Tuning a nanobody against flagellar protein FlbD

The target is the bacterial flagellar protein FlbD: MIELTRIDDSKLMLNAELIKWLEGMPRTTTITLVTENKLMVKETVTEIVRKVVDYKRLVNIYQQESNLENQVTDAIDAIKE

The starting nanobody, numbered sequentially along its chain, is: QVQLAESGGGLVQAGGSLRLSCAASGRTSNIVDIGWFRQAPGKERDFVAGIDILGDYIYYADSVKGRFTITRDNYKNTLYLQMDSLKPEDTAVYYCKGMDYDSYTHLVDEVWGQGTLVTVSS

Modelled complex:
Amino acid sequence: MIELTRIDDSKLMLNAELIKWLEGMPRTTTITLVTENKLMVKETVTEIVRKVVDYKRLVNIYQQESNLENQVTDAIDAIKE
Amino acid sequence: QVQLAESGGGLVQAGGSLRLSCAASGRTSNIVDIGWFRQAPGKERDFVAGIDILGDYIYYADSVKGRFTITRDNYKNTLYLQMDSLKPEDTAVYYCKGMDYDSYTHLVDEVWGQGTLVTVSS
Repeated sequence: MIELTRIDDSKLMLNAELIKWLEGMPRTTTITLVTENKLMVKETVTEIVRKVVDYKRLVNIYQQESNLENQVTDAIDAIKE
Repeated sequence: QVQLAESGGGLVQAGGSLRLSCAASGRTSNIVDIGWFRQAPGKERDFVAGIDILGDYIYYADSVKGRFTITRDNYKNTLYLQMDSLKPEDTAVYYCKGMDYDSYTHLVDEVWGQGTLVTVSS
């Protein structure tokens, strides 16, 4: 989920995987969703892409930590046979 | 339920001037962004000038800055584009575009006019 600001200053938490494409204007960005619905937000295309990248990096870190925890658990269980 | 109609296109010599009009009708109170785009033959539609109504901000493409002026008459619900110092490369179909915002769903619809042809002869 990424946080965006609508043109009326209200906040939106958007599932970034729903983004079909972004169309930038000087002060707003139009987001077309995979449902073909359109949103207008105050963030630039570059800001939105940055938020998506940062979110994906965070998810990857959690997956790596979870995989390591499972490997440790499996190794412990094999020793306790 | 918003409708846009352009007018004012025509043939003009290079260095000349034209004023385009975009009349808005229907439920216009929810339009939050309105502007002009143009499409030259064989090219993609390009941004020309616009008004961010909520932000009260006017913006122009670099190619038209200093030559084109966008204005709005709220009493007539009409958007104008004053085009001065016209060049042959300004030849295109000019479209008016509005962003119709629904405050309940927070979604927008793009509304386009039919276009008006501007031809600038050398």

All structures and changes in binding described here are computed predictions, and none has been checked by measurement.

The first design makes two substitutions in the nanobody, Tyr57→Glu and Val108→Asp, and is predicted to be strongly deleterious. Originally, Tyr57 in the CDR2 loop rests against target Arg27, while Val108 in CDR3 touches target Lys38 and Met40 and forms a backbone hydrogen bond with that lysine. The variant cannot be placed reliably on FlbD, perhaps because short acids replace packing surfaces poorly. The starting sequence remains the working design.

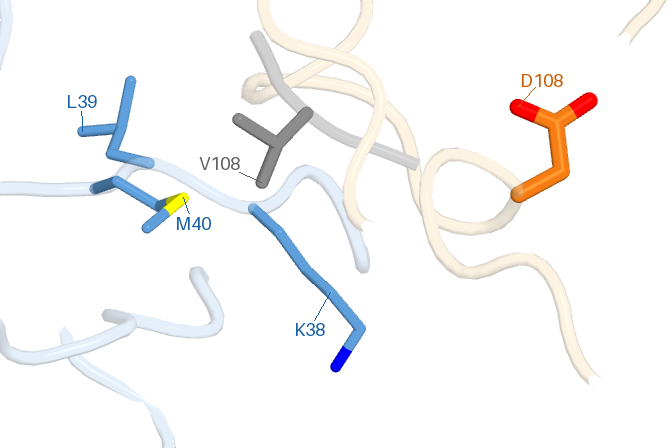
Val108→Asp is laid onto the earlier pose, with the old side chain gray, the new one orange, and target Lys38, Leu39 and Met40 blue. Throughout, dashed lines are the polar contacts of just the one model drawn; the description keeps to bonds found in a majority of the models.

Combining Tyr59→Ala with Tyr101→Val is predicted to be highly deleterious. Tyr59 covers target Met25 and Pro26, and Tyr101 lies against target Ile7 while hydrogen-bonding to target Asp8. No trustworthy complex emerges with the smaller side chains, which probably cannot reach as far as the rings.

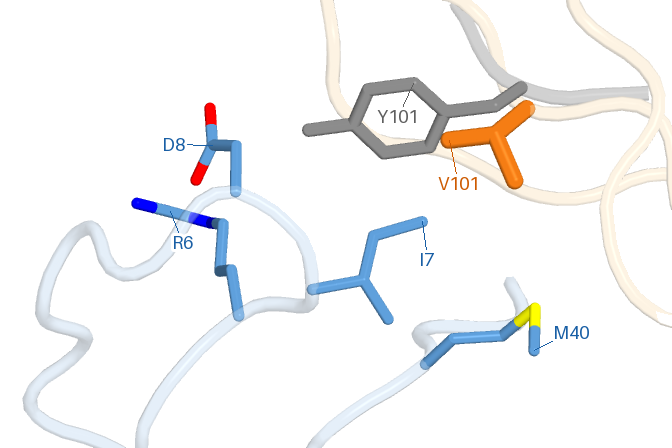
Tyr101→Val is shown with target Arg6, Ile7, Asp8 and Met40.

Next come Asp33→Leu and Tyr57→Trp, a pair predicted to be severely deleterious. Asp33 in CDR1 only grazes target Met40, and tryptophan could in principle meet target Arg27 as tyrosine does. The binding mode becomes uncertain, and the old contacts do not explain why.

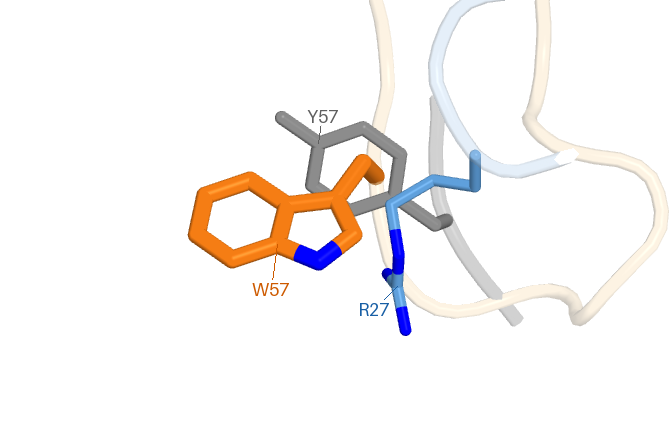
Tyr57→Trp appears beside target Arg27.

The design with Val32→Met and Val108→Arg is predicted to be strongly deleterious. Both valines touch target Met40, and Val32 also meets target Ile7. There is no dependable model of the new contacts, but longer side chains may crowd this patch, and arginine would bring positive charge near target Lys38.

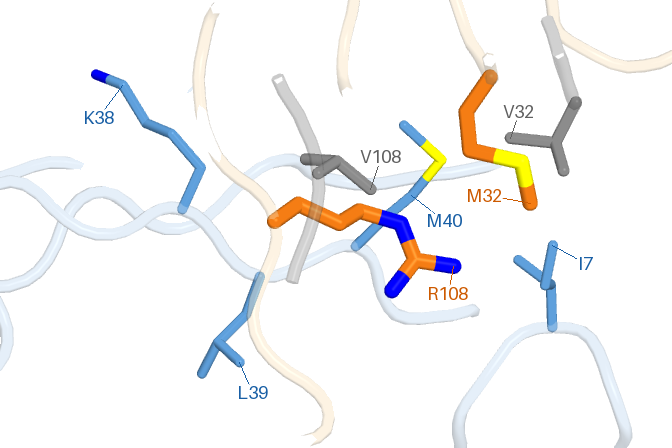
Val108→Arg and Val32→Met are drawn with target Ile7, Lys38, Leu39 and Met40.

Together, Ser103→Arg and His106→Lys are predicted to be beneficial. In CDR3, Lys106 keeps the histidine's contact with target Arg6 and adds a salt bridge to target Asp8. Position 103 has no stable contact with FlbD before or after, so the new charge pair is the likelier cause, although the two changes are not tested apart. Both enter the working design.

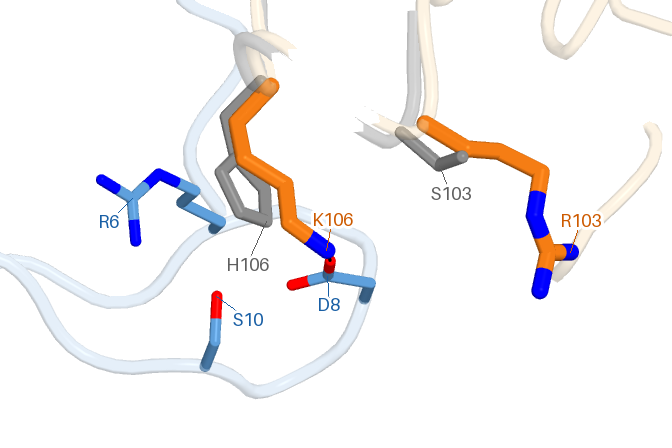
His106→Lys and Ser103→Arg are shown with target Arg6, Asp8 and Ser10.

Pairing Asp52→Trp with Gly55→Asp is predicted to be beneficial. In CDR2, position 52 gives up its salt bridge to target Arg27, and its new ring spreads across target Ile7, Arg27, Thr28 and Met40. Asp55 leans on that arginine and takes over the salt bridge, where glycine had no lasting contact. The pair seems to add buried surface while preserving a charge partner, outweighing the lost contacts of nanobody Phe47 with target Met25 and nanobody Leu54 with target Ile7. Both substitutions are carried forward.

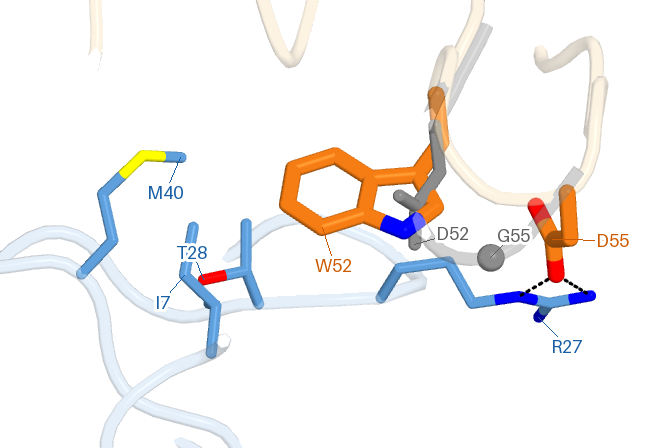
Asp52→Trp and Gly55→Asp appear with target Ile7, Arg27, Thr28 and Met40.

With Tyr101→Val and Leu107→Pro, the effect is predicted to be highly deleterious. The design removes the tyrosine that engages target Ile7 and Asp8 and the leucine that lies on target Asn37 and Leu39, and it yields no convincing complex. Proline might also distort the backbone beside nanobody Val108 and its hydrogen bond to FlbD.

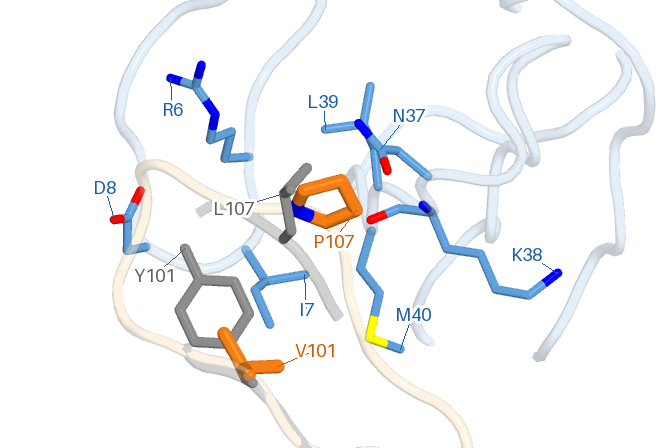
Tyr101→Val and Leu107→Pro are laid onto the earlier pose near target Ile7, Asp8, Asn37 and Leu39.

The substitutions Tyr59→Phe and Tyr101→Met are predicted to be deleterious. Phe59 still touches target Pro26 and picks up target Met25, while Met101 keeps target Ile7 but loses the hydrogen bond to target Asp8. Nanobody Asp55 also stops packing against target Arg27. Giving up both ring and hydrogen bond at 101 is a plausible cost.

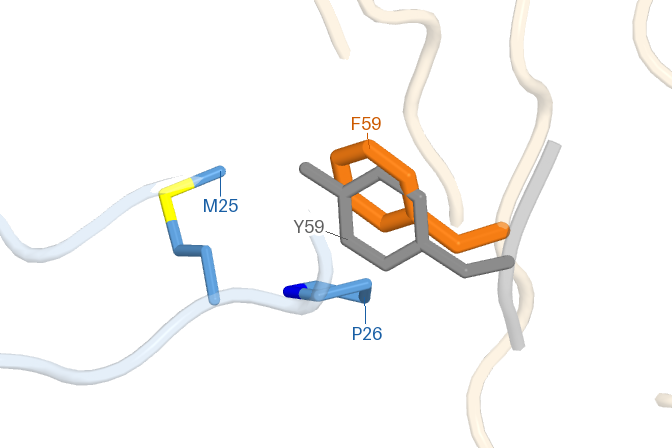
Tyr59→Phe is drawn beside target Met25 and Pro26.

A design carrying Trp52→Asn and Lys106→Tyr is predicted to be deleterious. Asn52 reaches only target Arg27, abandoning the tryptophan's other partners, and Tyr106 stays on target Arg6 without the salt bridge to target Asp8. Nanobody Leu54 regains target Ile7, apparently too little to compensate.

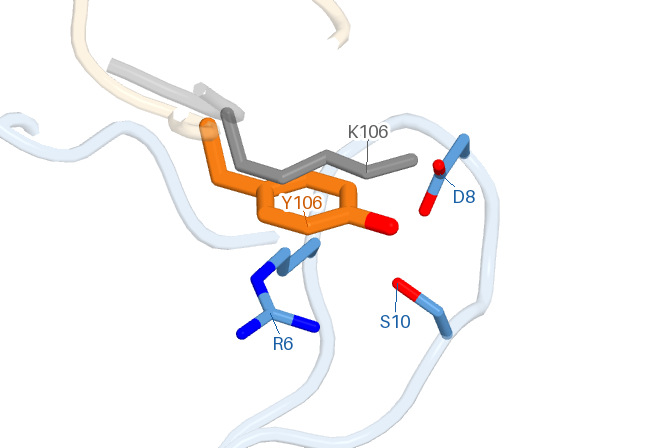
Lys106→Tyr is shown with target Arg6, Asp8 and Ser10.

Introducing Tyr57→Leu and Tyr59→Leu is predicted to be deleterious. In the working design both tyrosines touch target Pro26. Leu59 still does, but Leu57 retains only target Arg27, and nanobody Asp55 loses its packing on that arginine. Flat rings often sit well against proline, which may be what the leucines lack.

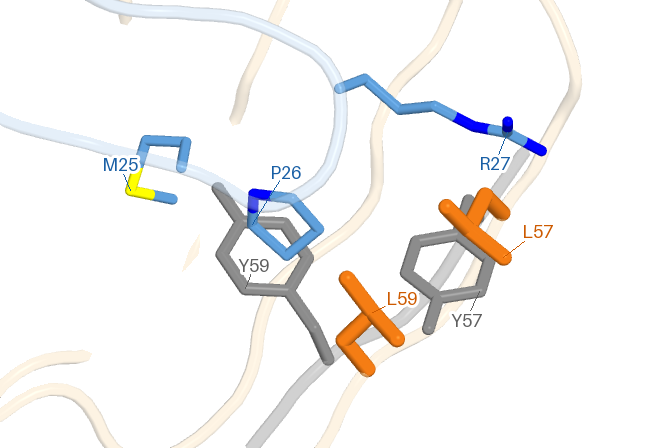
Tyr57→Leu and Tyr59→Leu appear with target Met25, Pro26 and Arg27.

For Leu107→Glu with Val108→Trp, the result is predicted to be severely deleterious. The original residues lie along the target strand from Asn37 to Met40, and the variant finds no well-defined placement. A charge on a packing surface and a bulky ring at the backbone pairing could each disturb that fit.

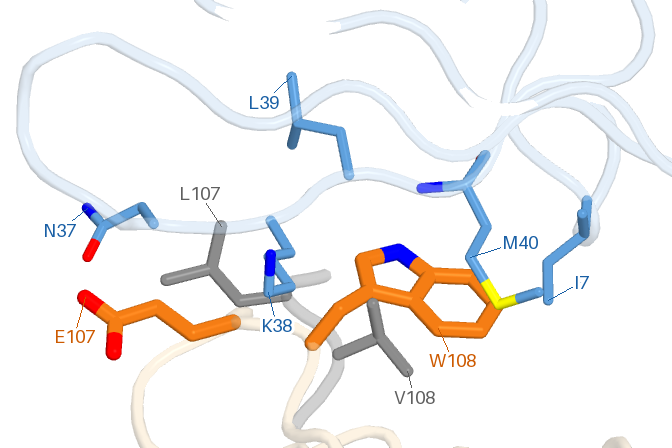
Val108→Trp and Leu107→Glu are laid onto the earlier pose beside target Asn37, Lys38, Leu39 and Met40.

Val32→Ile and Val108→Ile, each adding one carbon, are predicted to be deleterious. Ile108 preserves the valine's contacts and backbone hydrogen bond. Ile32 holds target Met40 but loses target Ile7, and nanobody Asp55 no longer packs against target Arg27. Even a little extra bulk may shift how the nanobody sits.

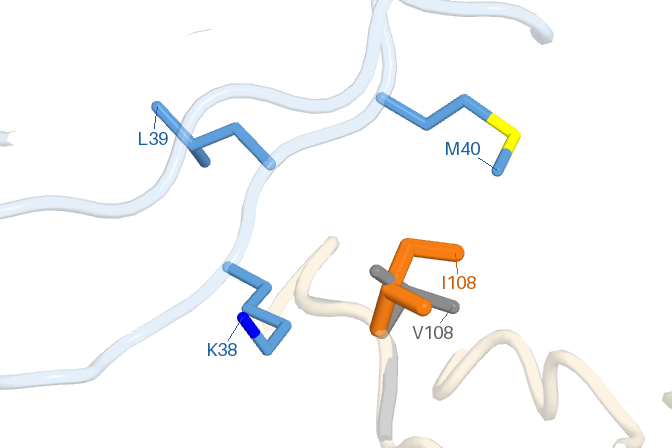
Val108→Ile is drawn with target Lys38, Leu39 and Met40.

When Val32→Ile is joined by Asp55→Thr, the change is predicted to be strongly deleterious. Val32 normally nestles against target Ile7 and Met40, and neutral threonine cannot reproduce the salt bridge to target Arg27. The new geometry is unresolved, but since the previous design shares Ile32 and suffers less, the missing charge is a reasonable suspect.

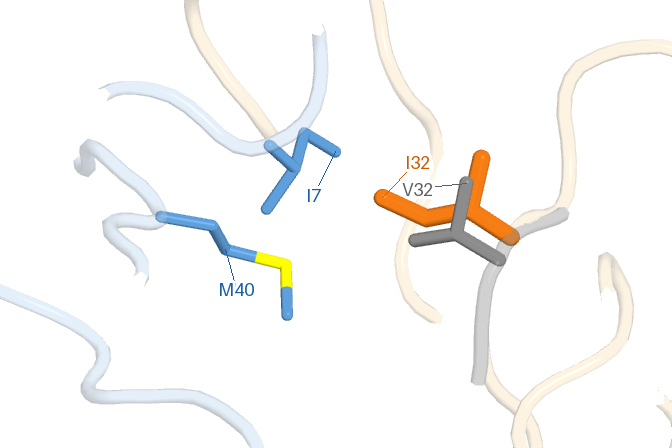
Val32→Ile appears beside target Ile7 and Met40.

The combination of Tyr57→Lys and Leu107→Asn is predicted to be highly deleterious. It swaps a ring lying on target Pro26 and Arg27 for a positive charge, and the leucine on target Asn37 and Leu39 for a polar amide. With no credible complex to inspect, repulsion from the arginine and lost hydrophobic contact remain conjectures.

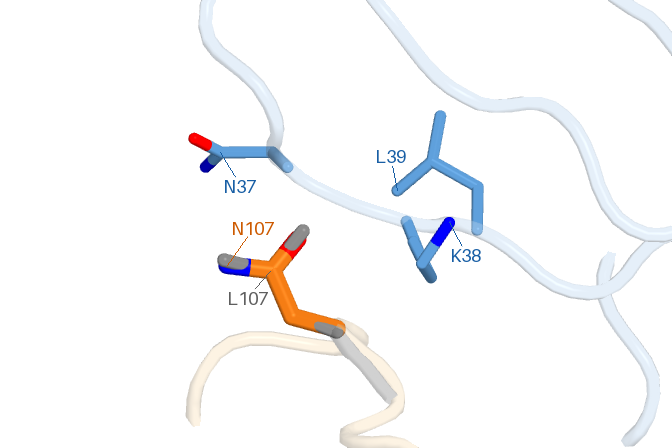
Leu107→Asn is shown with target Asn37, Lys38 and Leu39.

Asp33→Arg alongside Tyr57→Leu is predicted to be neutral. Arg33 touches target Met25, as the aspartate now does, and adds hydrogen bonds to target Thr28 and the backbone of target Pro26. Nanobody Met99 gains target Met25 and Thr30, and nanobody Tyr101 settles against target Asp8. However, nanobody Leu57, Asp55 and Leu107 lose packing on target Pro26, Arg27 and Leu39, respectively. Gains and losses appear to cancel, and the working design stays as it is.

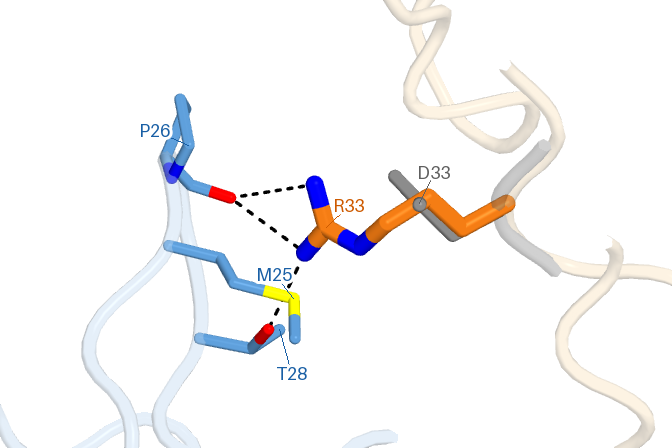
Asp33→Arg is drawn with target Met25, Pro26 and Thr28.

Making Asn30→Ser and Tyr101→Trp is predicted to be beneficial. Trp101 forfeits the hydrogen bond to target Asp8 but lies across target Ile7, Asp8 and Met40, while nanobody Leu107 slips off target Leu39. Position 30 has no persistent contact with FlbD in either form, so the broader ring is the more likely, though unisolated, explanation. The working design takes both substitutions.

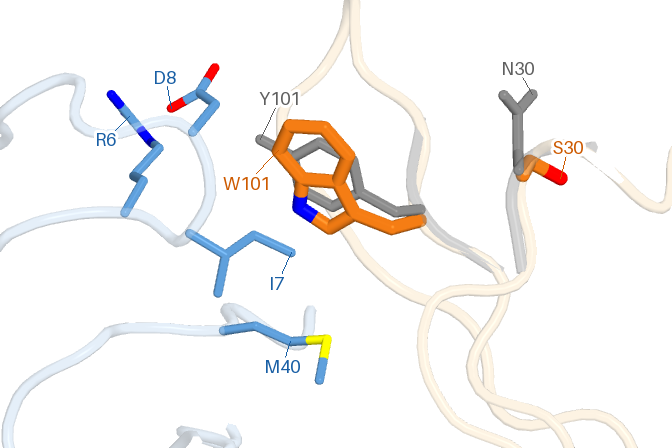
Tyr101→Trp and Asn30→Ser appear with target Arg6, Ile7, Asp8 and Met40.

Trp52→Asp and Trp101→Tyr, which restore two starting residues, are predicted to be deleterious. Asp52 merely brushes target Arg27, and Tyr101 recovers its hydrogen bond to target Asp8 but loses target Met40. Elsewhere in the nanobody, Phe37 and Phe47 gain target Met25, Asp33 moves from target Met25 to Met40, Val32 loses target Met40, and Asp55 stops packing on target Arg27. This reshuffling suggests that the tryptophans together help seat the interface, and both stay.

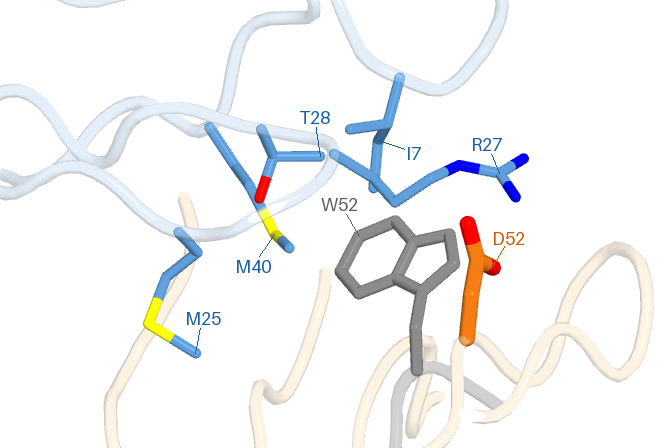
Trp52→Asp is shown with target Ile7, Met25, Arg27, Thr28 and Met40.

The best design overall carries Asn30→Ser, Asp52→Trp, Gly55→Asp, Tyr101→Trp, Ser103→Arg and His106→Lys. Together they are predicted to be strongly beneficial relative to the start, with moderate confidence in the modelled interface.

Its sequence is: QVQLAESGGGLVQAGGSLRLSCAASGRTSSIVDIGWFRQAPGKERDFVAGIWILDDYIYYADSVKGRFTITRDNYKNTLYLQMDSLKPEDTAVYYCKGMDWDRYTKLVDEVWGQGTLVTVSS

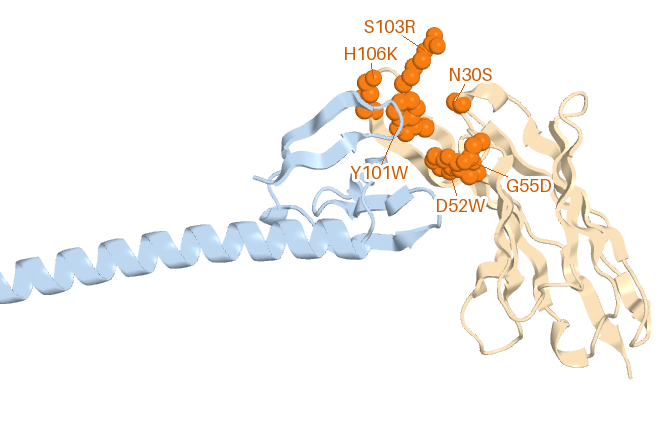
The final complex shows FlbD in pale blue and the nanobody in pale orange, with side chains that differ from the start as orange spheres.

Against FlbD, the predictions favor covering the hydrophobic target residues Ile7 and Met40 with broad rings at nanobody positions 52 and 101, supported by compact valines at 32 and 108. The backbone of nanobody Val108 pairs with target Lys38, with nanobody Leu107 lying alongside. Around this core, they favor complementary charges: an aspartate at nanobody position 55 for target Arg27, and a lysine at 106 for target Asp8. Nanobody tyrosines at 57 and 59 suit target Pro26, whereas positions 30 and 103 have no evident role at the interface.

Because every substitution is tested with a partner, the preferences of single positions are inferences. With that caveat, the predictions favor nanobodies that avoid shrinking the rings at 52, 59 and 101, enlarging the valines at 32 and 108, removing the acid at 55, or placing charge at 57, 107 and 108.